# Minibinder edits against a Micrococcaceae Nudix hydrolase

The target is a Nudix hydrolase domain-containing protein from Micrococcaceae, possibly one domain of it.

Target sequence: MNNRNALTPVSYVVIRDRHRVLLQRRQGSGYLDNYWSNAAAGHVEAGESAIQAAVREAKEELGIELDAMQLKPLTTIHRPQCGNETSGGRIDFFFECTAWTGAPQIMEPHKASALTWFDLGQLPGKVVPHERYILERLGNGLPAIIAANSLMAQ

Starting binder: DAEVLRFDSEYAERIAQIAAAAFLKGWEGARKAILELFTEEEREEAERAAREFYRLIFGKDPDEDQ

Predicted structure:
């Protein structure tokens, strides 16, 4: 039997208007509830690309249409923490998007209690830690890959 | 079903670096990372993984763009 690790791909979209980002306050998840997080994120499904997952998640969670050609790669996070069957961890692909069709709104109110634009210089106190690290460094200082263990230490 | 990419355990961190290079710098970035991170003996498997990540990220084979 092969000792194979699996990497589970996840897409995140930083929805940005100049110096502001759109965040949602988490609820009902059991993980960092009441923390602010990027408003569109989720696993890449079988048969779909990370770009397609980003577009799908923005539609499902915010009711907006992203243009795939407007998604700018920002950085990746490798989260090597073993789960049960996916012991290789996760790889998060962070995109930035500055253009979309429609007006963002909470489409899944049982999972998000608020949707708010924040200035990047005045982020709220409770932002999901690995997402805060990235938001604080938009435009400069982001490496190609970030190891999540170092983020948890901070 | 969530997508899962599989590879040998000893390569996990290096494969993640290839995926990051593909994501940020495209196929040229992935090829450079393979040469920097893997031995000649490892490169065939690393290239297969890189092509899988490229397709995962962009939805197309790297040969289709070039």
């Amino acid at each position: 039997m092969n000792n194979r690790n699996a990497l589970t791909p996840v897409s995140y979209v930083v929805i940005r208007d100049r110096h502001r980002v759109l965040l949602q306050r988490r609820q009902g998840s059991g993980y960092l509830d009441n923390y602010w997080s990027n408003a569109a994120a989720g696993h890449v499904e079988a048969g779909e690309s990370a770009i397609q997952a980003a577009v799908r998640e923005a539609k499902e969670e915010l009711g907006i249409e992203l243009d795939a050609m407007q998604l700018k790669p920002l950085t990746t996070i490798h989260r090597p923490q073993c789960g049960n069957e996916t012991s290789g961890g996760r790889i998060d692909f962070f995109f930035e998007c500055t253009a979309w069709t429609g007006a963002p709104q909470i489409m899944e109110p049982h999972k998000a209690s608020a949707l708010t634009w924040f200035d990047l210089g005045q982020l709220p106190g409770k932002v999901v830690p690995h997402e805060r690290y990235i938001l604080e460094r938009l435009g400069n200082g982001l490496p190609a890959i970030i190891a999540a263990n170092s983020l948890m230490a901070q | 079903d969530a997508e899962v990419l599989r590879f040998d355990s000893e390569y996990a961190e290096r494969i993640a670096q290839i995926a990051a290079a593909a994501f940020l710098k495209g196929w040229e970035g992935a090829r450079k990372a393979i040469l920097e991170l893997f031995t000649e003996e490892e490169r065939e498997e690393a290239e297969r993984a890189a092509r899988e990540f490229y397709r995962l990220i962009f939805g197309k084979d790297p040969d289709e763009d070039q």

All structures here are predictions, and every effect comes from comparing modelled interfaces, with nothing measured.

## 1. Positions 6 and 57

This mutant has glycine in place of Arg6 and phenylalanine in place of Ile57. The binder's loop residue Arg6 grazes target Asn5 and Ala6, while Ile57, in helix 3, packs on target Phe93 and forms a backbone hydrogen bond with Ile51. Computed binding goes down sharply, and the starting design remains the incumbent. No reliable pose emerges. Glycine may loosen the loop, or the ring may crowd Phe93, but the two effects cannot be separated.

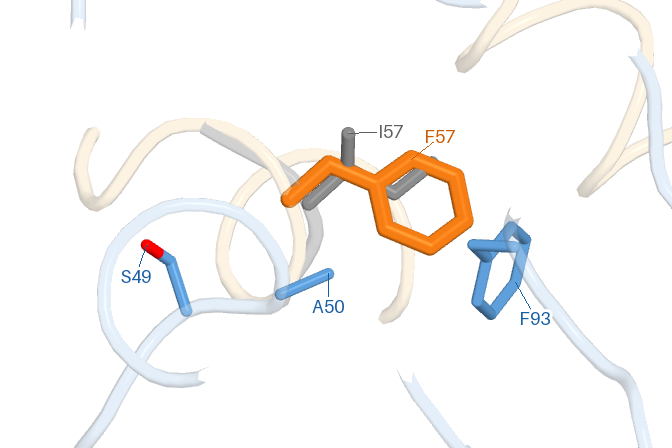
Phenylalanine in place of Ile57 near target Ser49, Ala50 and Phe93, with the old side chain gray, the new one orange and target residues blue. Here and below, any dashes link polar atoms that lie close in one sampled model; the description keeps to bonds found in a majority of the models.

## 2. Position 5

Tryptophan goes in place of Leu5, a binder loop residue whose backbone hydrogen-bonds to that of target Leu7. The edit is predicted to impair binding severely and is dropped. Trp5 makes no lasting contact, and binder Phe53 also loses target Leu7, despite new contacts from binder Leu24 and Ile57. The bulky ring may keep the two backbones from pairing.

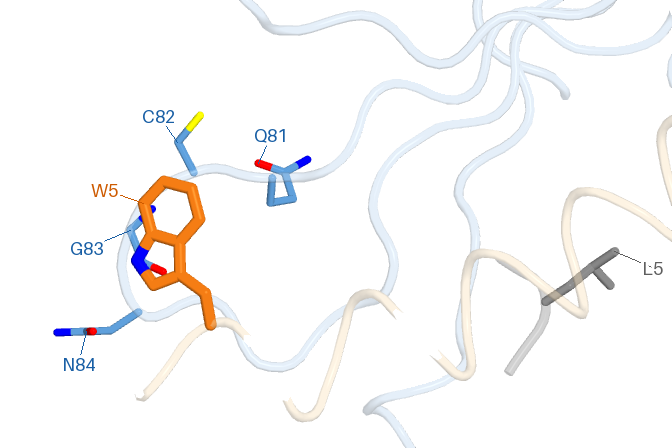
Tryptophan in place of Leu5, with the old binder laid onto the new pose, near target Gln81, Cys82, Gly83 and Asn84.

## 3. Position 57

The binder receives valine in place of Ile57, the residue touching target Ile51 and Phe93. Computed binding goes far down, so isoleucine stays. The model cannot place this mutant with confidence. Valine is only one carbon shorter, which suggests that the fit against Phe93 depends on isoleucine's particular size and shape.

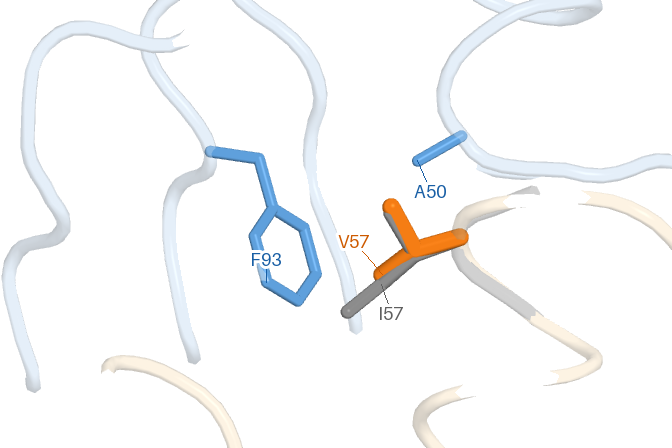
Valine in place of Ile57, beside target Ala50 and Phe93.

## 4. Position 2

This mutant carries tryptophan in place of Ala2, which lies in the binder's N-terminal loop and rests on target His43. The edit is predicted to improve binding, and the mutant becomes the incumbent. The pose shifts, bringing binder Ala12 against target Gly88. Trp2 itself has no consistent partner, so its own contacts do not explain the gain.

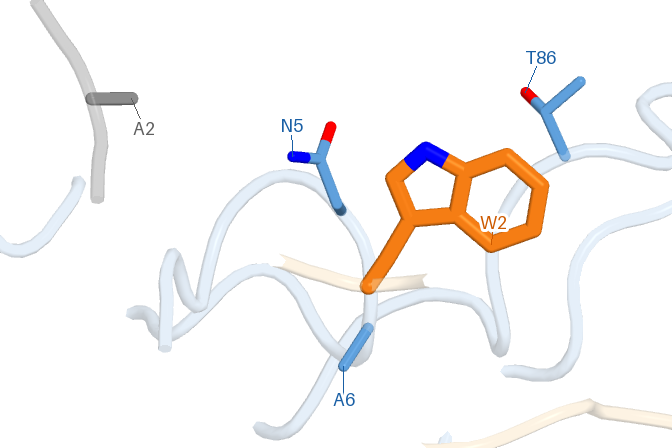
Tryptophan in place of Ala2, with the old binder laid onto the new pose, near target Asn5, Ala6 and Thr86.

## 5. Position 23

Tyrosine is put in place of Phe23, which extends from binder helix 1 onto target Pro73, Thr75, Thr76, Phe93, Phe94 and Phe95. Computed binding goes down steeply, the pose becomes uncertain, and the incumbent stands. Tyrosine adds only a hydroxyl, but this snug, largely nonpolar site probably offers it neither room nor a hydrogen-bonding partner.

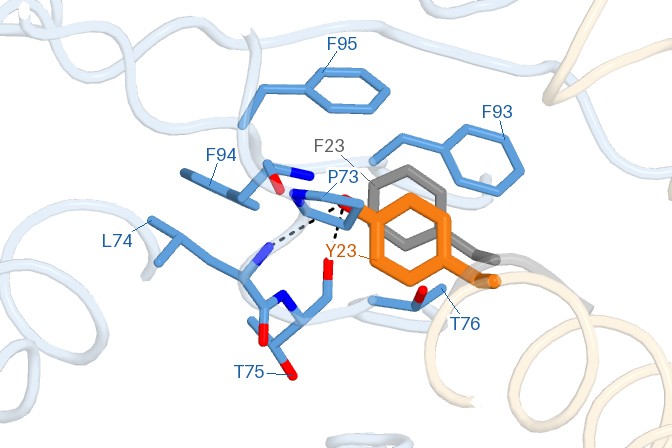
Tyrosine in place of Phe23, among target Pro73, Thr75, Thr76, Phe93, Phe94 and Phe95.

## 6. Position 24

Here the binder has glutamate in place of Leu24, a helix 1 residue lying on target Pro73, Leu74, Thr75 and Ala144. The edit is predicted to impair binding greatly and is discarded. No dependable arrangement of the chains is found. A carboxylate is costly to strip of water, and this mostly nonpolar patch likely offers little in return.

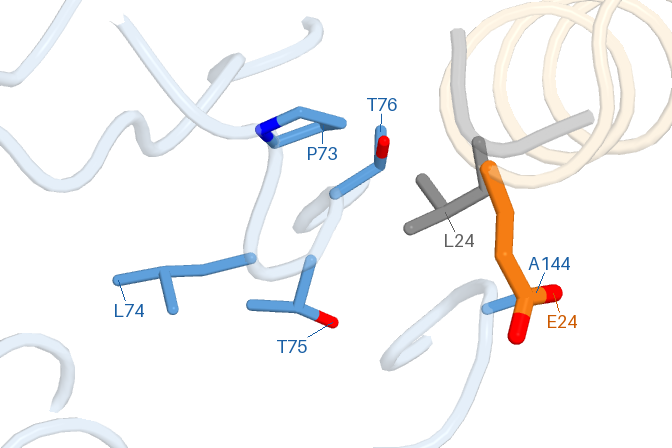
Glutamate in place of Leu24, by target Pro73, Leu74, Thr75 and Ala144.

## 7. Position 12

The edit is glutamate in place of Ala12, whose only contact from binder helix 1 is target Gly88. Computed binding goes up, giving a new incumbent with Trp2 and Glu12. The glutamate hydrogen-bonds to target Asn5, His78 and the backbone of Gly89, and packs on Leu7, His78 and Gly88. It apparently reaches polar partners that alanine cannot use.

The pose also shifts. Binder Trp2 meets target Pro9, and the backbones of binder Arg6 and Phe7 hydrogen-bond to target Arg4 and Asn5, respectively.

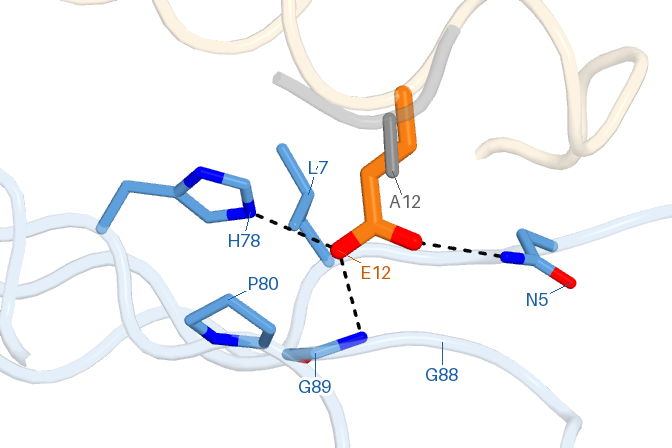
Glutamate in place of Ala12, among target Asn5, Leu7, His78, Gly88 and Gly89.

## 8. Position 12

This mutant has tyrosine in place of Glu12, the binder's hydrogen-bonding link to target Asn5, His78 and Gly89. It is predicted to impair binding, and glutamate is retained. Tyr12 only packs on target Ala6 and Gly88. Binder Trp2 leaves target Pro9, and target Arg4 loses both its bond to binder Arg6 and a salt bridge with binder Glu45. A lone hydroxyl on a rigid ring seems a poor substitute for the carboxylate.

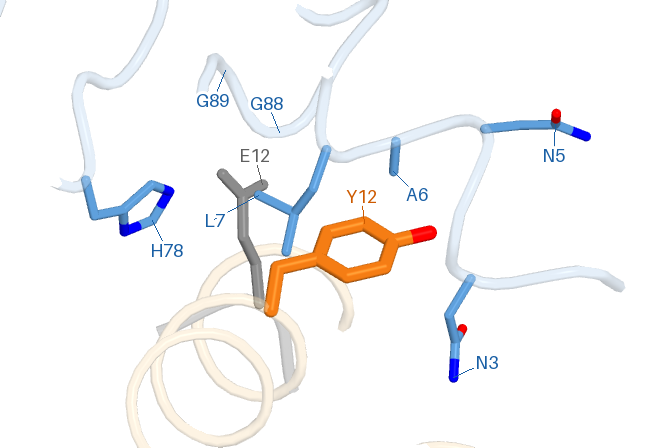
Tyrosine in place of Glu12, near target Asn5, Ala6, His78 and Gly88.

## 9. Position 20

Methionine goes in place of Ala20, where binder helix 1 lies against target Thr76 and Ile145. Computed binding goes down by a wide margin, so alanine is kept. The complex has no trustworthy pose. The helix probably sits too close to the target here to admit a long side chain.

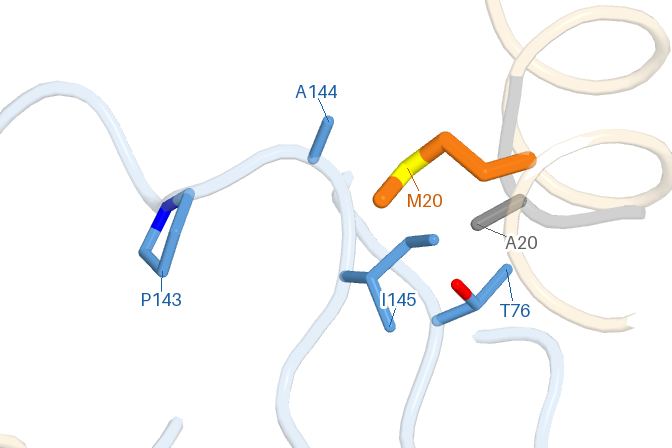
Methionine in place of Ala20, near target Thr76, Ala144 and Ile145.

## 10. Position 2

The binder takes proline in place of Trp2, which now packs on target Pro9. Computed binding is essentially unchanged, and the incumbent keeps its tryptophan. Pro2 finds no stable partner, and binder Arg6 and Phe7 lose their bonds to target Arg4 and Asn5. Binder Glu12 gains a hydrogen bond to the backbone of target Gln81, perhaps compensating. An aromatic ring appears dispensable at position 2.

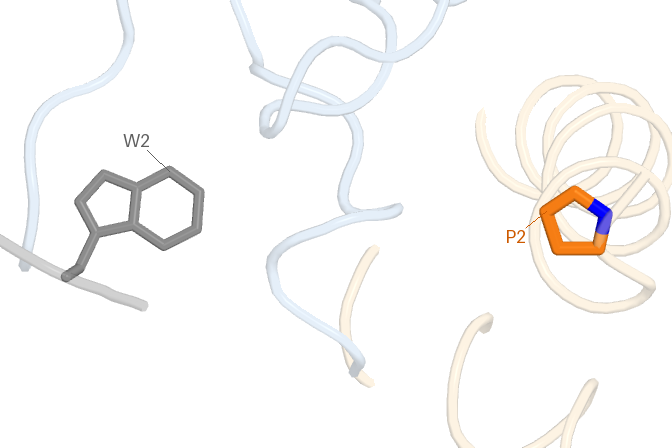
Proline in place of Trp2, with the old binder laid onto the new pose and no target residue close enough to draw.

## 11. Position 12

This mutant places methionine in place of Glu12, the binder residue bonded to target Asn5, His78 and Gly89. Computed binding goes down, and the edit is set aside. Met12 packs on target Asn5 and Leu7 without hydrogen bonds, while binder Trp2, Arg6 and Phe7 each lose a contact. Methionine has similar reach, so glutamate's advantage over it, as over alanine and tyrosine, likely lies in the carboxylate.

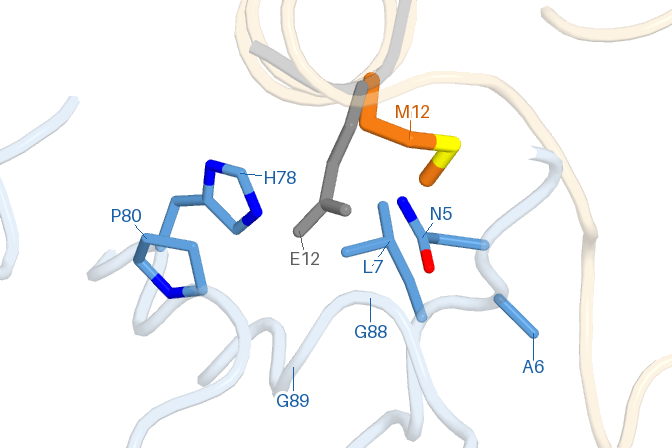
Methionine in place of Glu12, near target Asn5, Leu7, His78 and Gly88.

## 12. Position 17

Leucine is introduced in place of Gln17, a binder helix 1 residue touching target Ile145. The edit is predicted to impair binding and is not carried forward. Leu17 still packs on Ile145, but the pose moves, and binder Trp2, Arg6 and Phe7 lose contacts with target Pro9, Arg4 and Asn5. The local contact does not explain the result, which may stem from that movement.

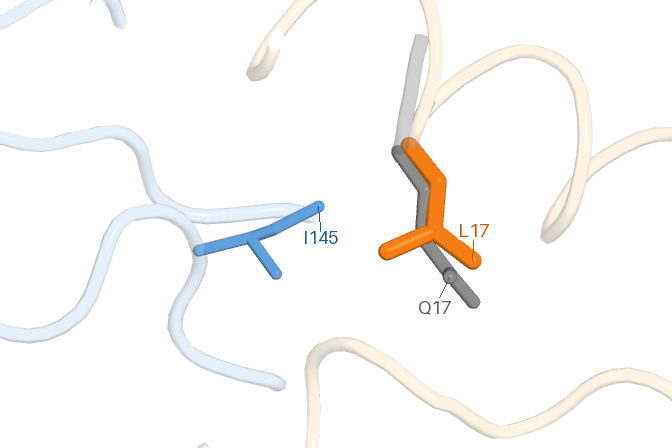
Leucine in place of Gln17, beside target Ile145.

## 13. Position 7

The edit is glutamine in place of Phe7, a binder loop residue that pairs its backbone with target Asn5 and packs on Asn5, Ala6 and Leu7. Computed binding holds about level, and the incumbent remains. In the shifted pose Gln7 has no persistent contact, and binder Trp2, Arg6 and Glu12 each lose an interaction. Why these losses cost so little is unclear.

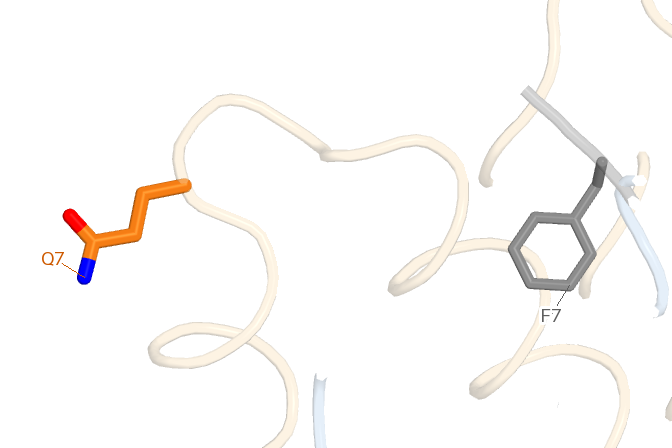
Glutamine in place of Phe7, with the old binder laid onto the new pose and no target residue within drawing range.

## 14. Positions 7 and 58

This mutant combines tyrosine in place of Phe7 with leucine in place of Phe58. Binder Phe7 lies along target Asn5, Ala6 and Leu7, while Phe58 brushes target Ser49 and Ile51. Together the edits are predicted to impair binding, and neither is kept. Tyr7 only skims target Ser87 and Gly88, Leu58 retains the light contacts of Phe58, and binder Glu12 loses its bond to target Asn5. Binder Trp2 and Arg6 lose contacts too. Similar losses are tolerated with Gln7, so the cause is uncertain, and neither edit can be singled out.

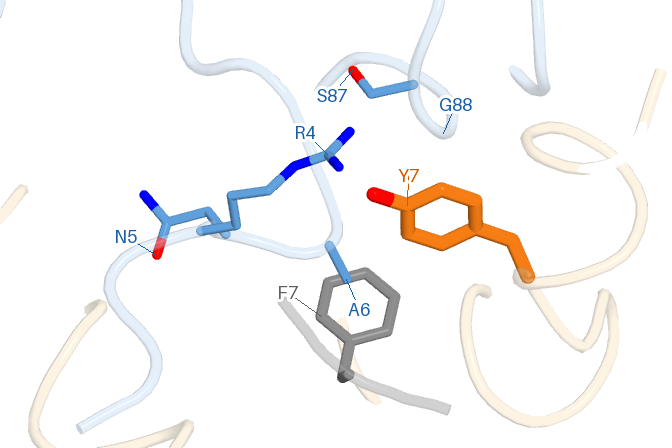
Tyrosine in place of Phe7, with the old binder laid onto the new pose, near target Asn5, Ala6, Ser87 and Gly88.

## 15. Position 56

Phenylalanine goes in place of Leu56, which packs from binder helix 3 onto target Pro9 and forms a backbone hydrogen bond with Ala50. Computed binding goes down heavily, and leucine stays. The backbone bond survives, but the packing on Pro9 disappears, along with contacts from binder Trp2, Arg6 and Glu12. A flat ring probably fits poorly where the branched leucine sits.

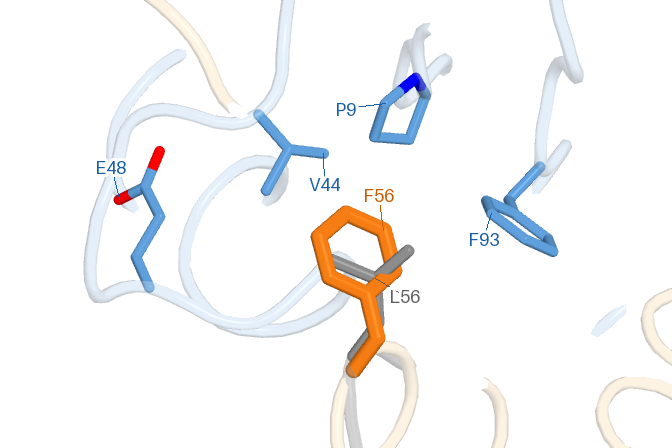
Phenylalanine in place of Leu56, near target Pro9, Val44, Glu48 and Phe93.

## 16. Positions 1 and 4

The binder's N-terminal loop receives serine in place of Asp1 and threonine in place of Val4. Asp1 grazes target Ala46, and Val4 has no regular contact in the incumbent. The pair is predicted to improve binding, and both edits are adopted. Neither new residue holds a contact, but binder Glu3 now packs on target Ala46 and hydrogen-bonds to the Gly47 backbone, and binder Arg6 packs on target Ala6. The small polar residues may help the loop settle, although their separate contributions are unknown.

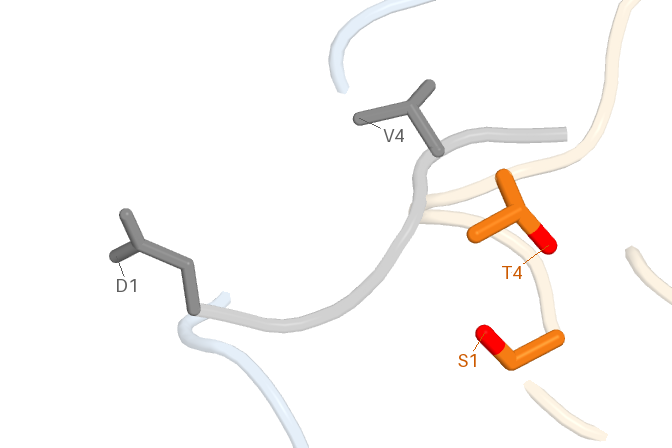
Serine in place of Asp1 and threonine in place of Val4, with the old binder laid onto the new pose and no target residue near enough to draw.

## The best design and what the target favors

The best design carries Ser1, Trp2, Thr4 and Glu12. Its interface is confidently modelled, and its computed binding is far above that of the starting design.

Final binder: SWETLRFDSEYEERIAQIAAAAFLKGWEGARKAILELFTEEEREEAERAAREFYRLIFGKDPDEDQ

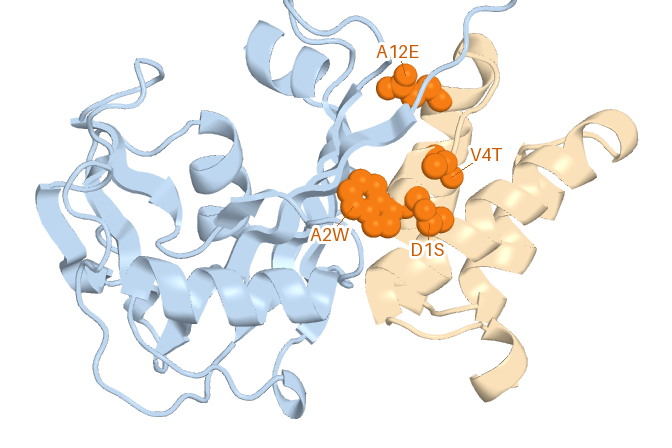
The final complex, with the target pale blue, the binder pale orange and the side chains that differ from the start as orange spheres.

The predictions favor a closely fitted nonpolar core. On binder helix 1, this means Phe23 against target Pro73, Thr75, Thr76 and Phe93 to Phe95, Leu24 on target Pro73, Leu74 and Ala144, and a small Ala20 by target Thr76 and Ile145. On helix 3, it means branched aliphatic residues, with Leu56 on target Pro9, Val44 and Phe93, and Ile57 on Phe93. Beside this core, they favor glutamate at binder position 12, bonded to target Asn5, His78 and Gly89, and glutamine over leucine at 17.

The binder's N-terminal loop is more forgiving. Trp2 finally rests on target Pro9, Val44 and Glu45, yet proline at 2 and glutamine at 7 are each about neutral where tested, and serine at 1 with threonine at 4 is favored as a pair. The predictions argue against tryptophan at 5, a purely packing residue at 12, added length at 20, a hydroxyl at 23, a negative charge at 24, a ring at 56 and a shorter side chain at 57.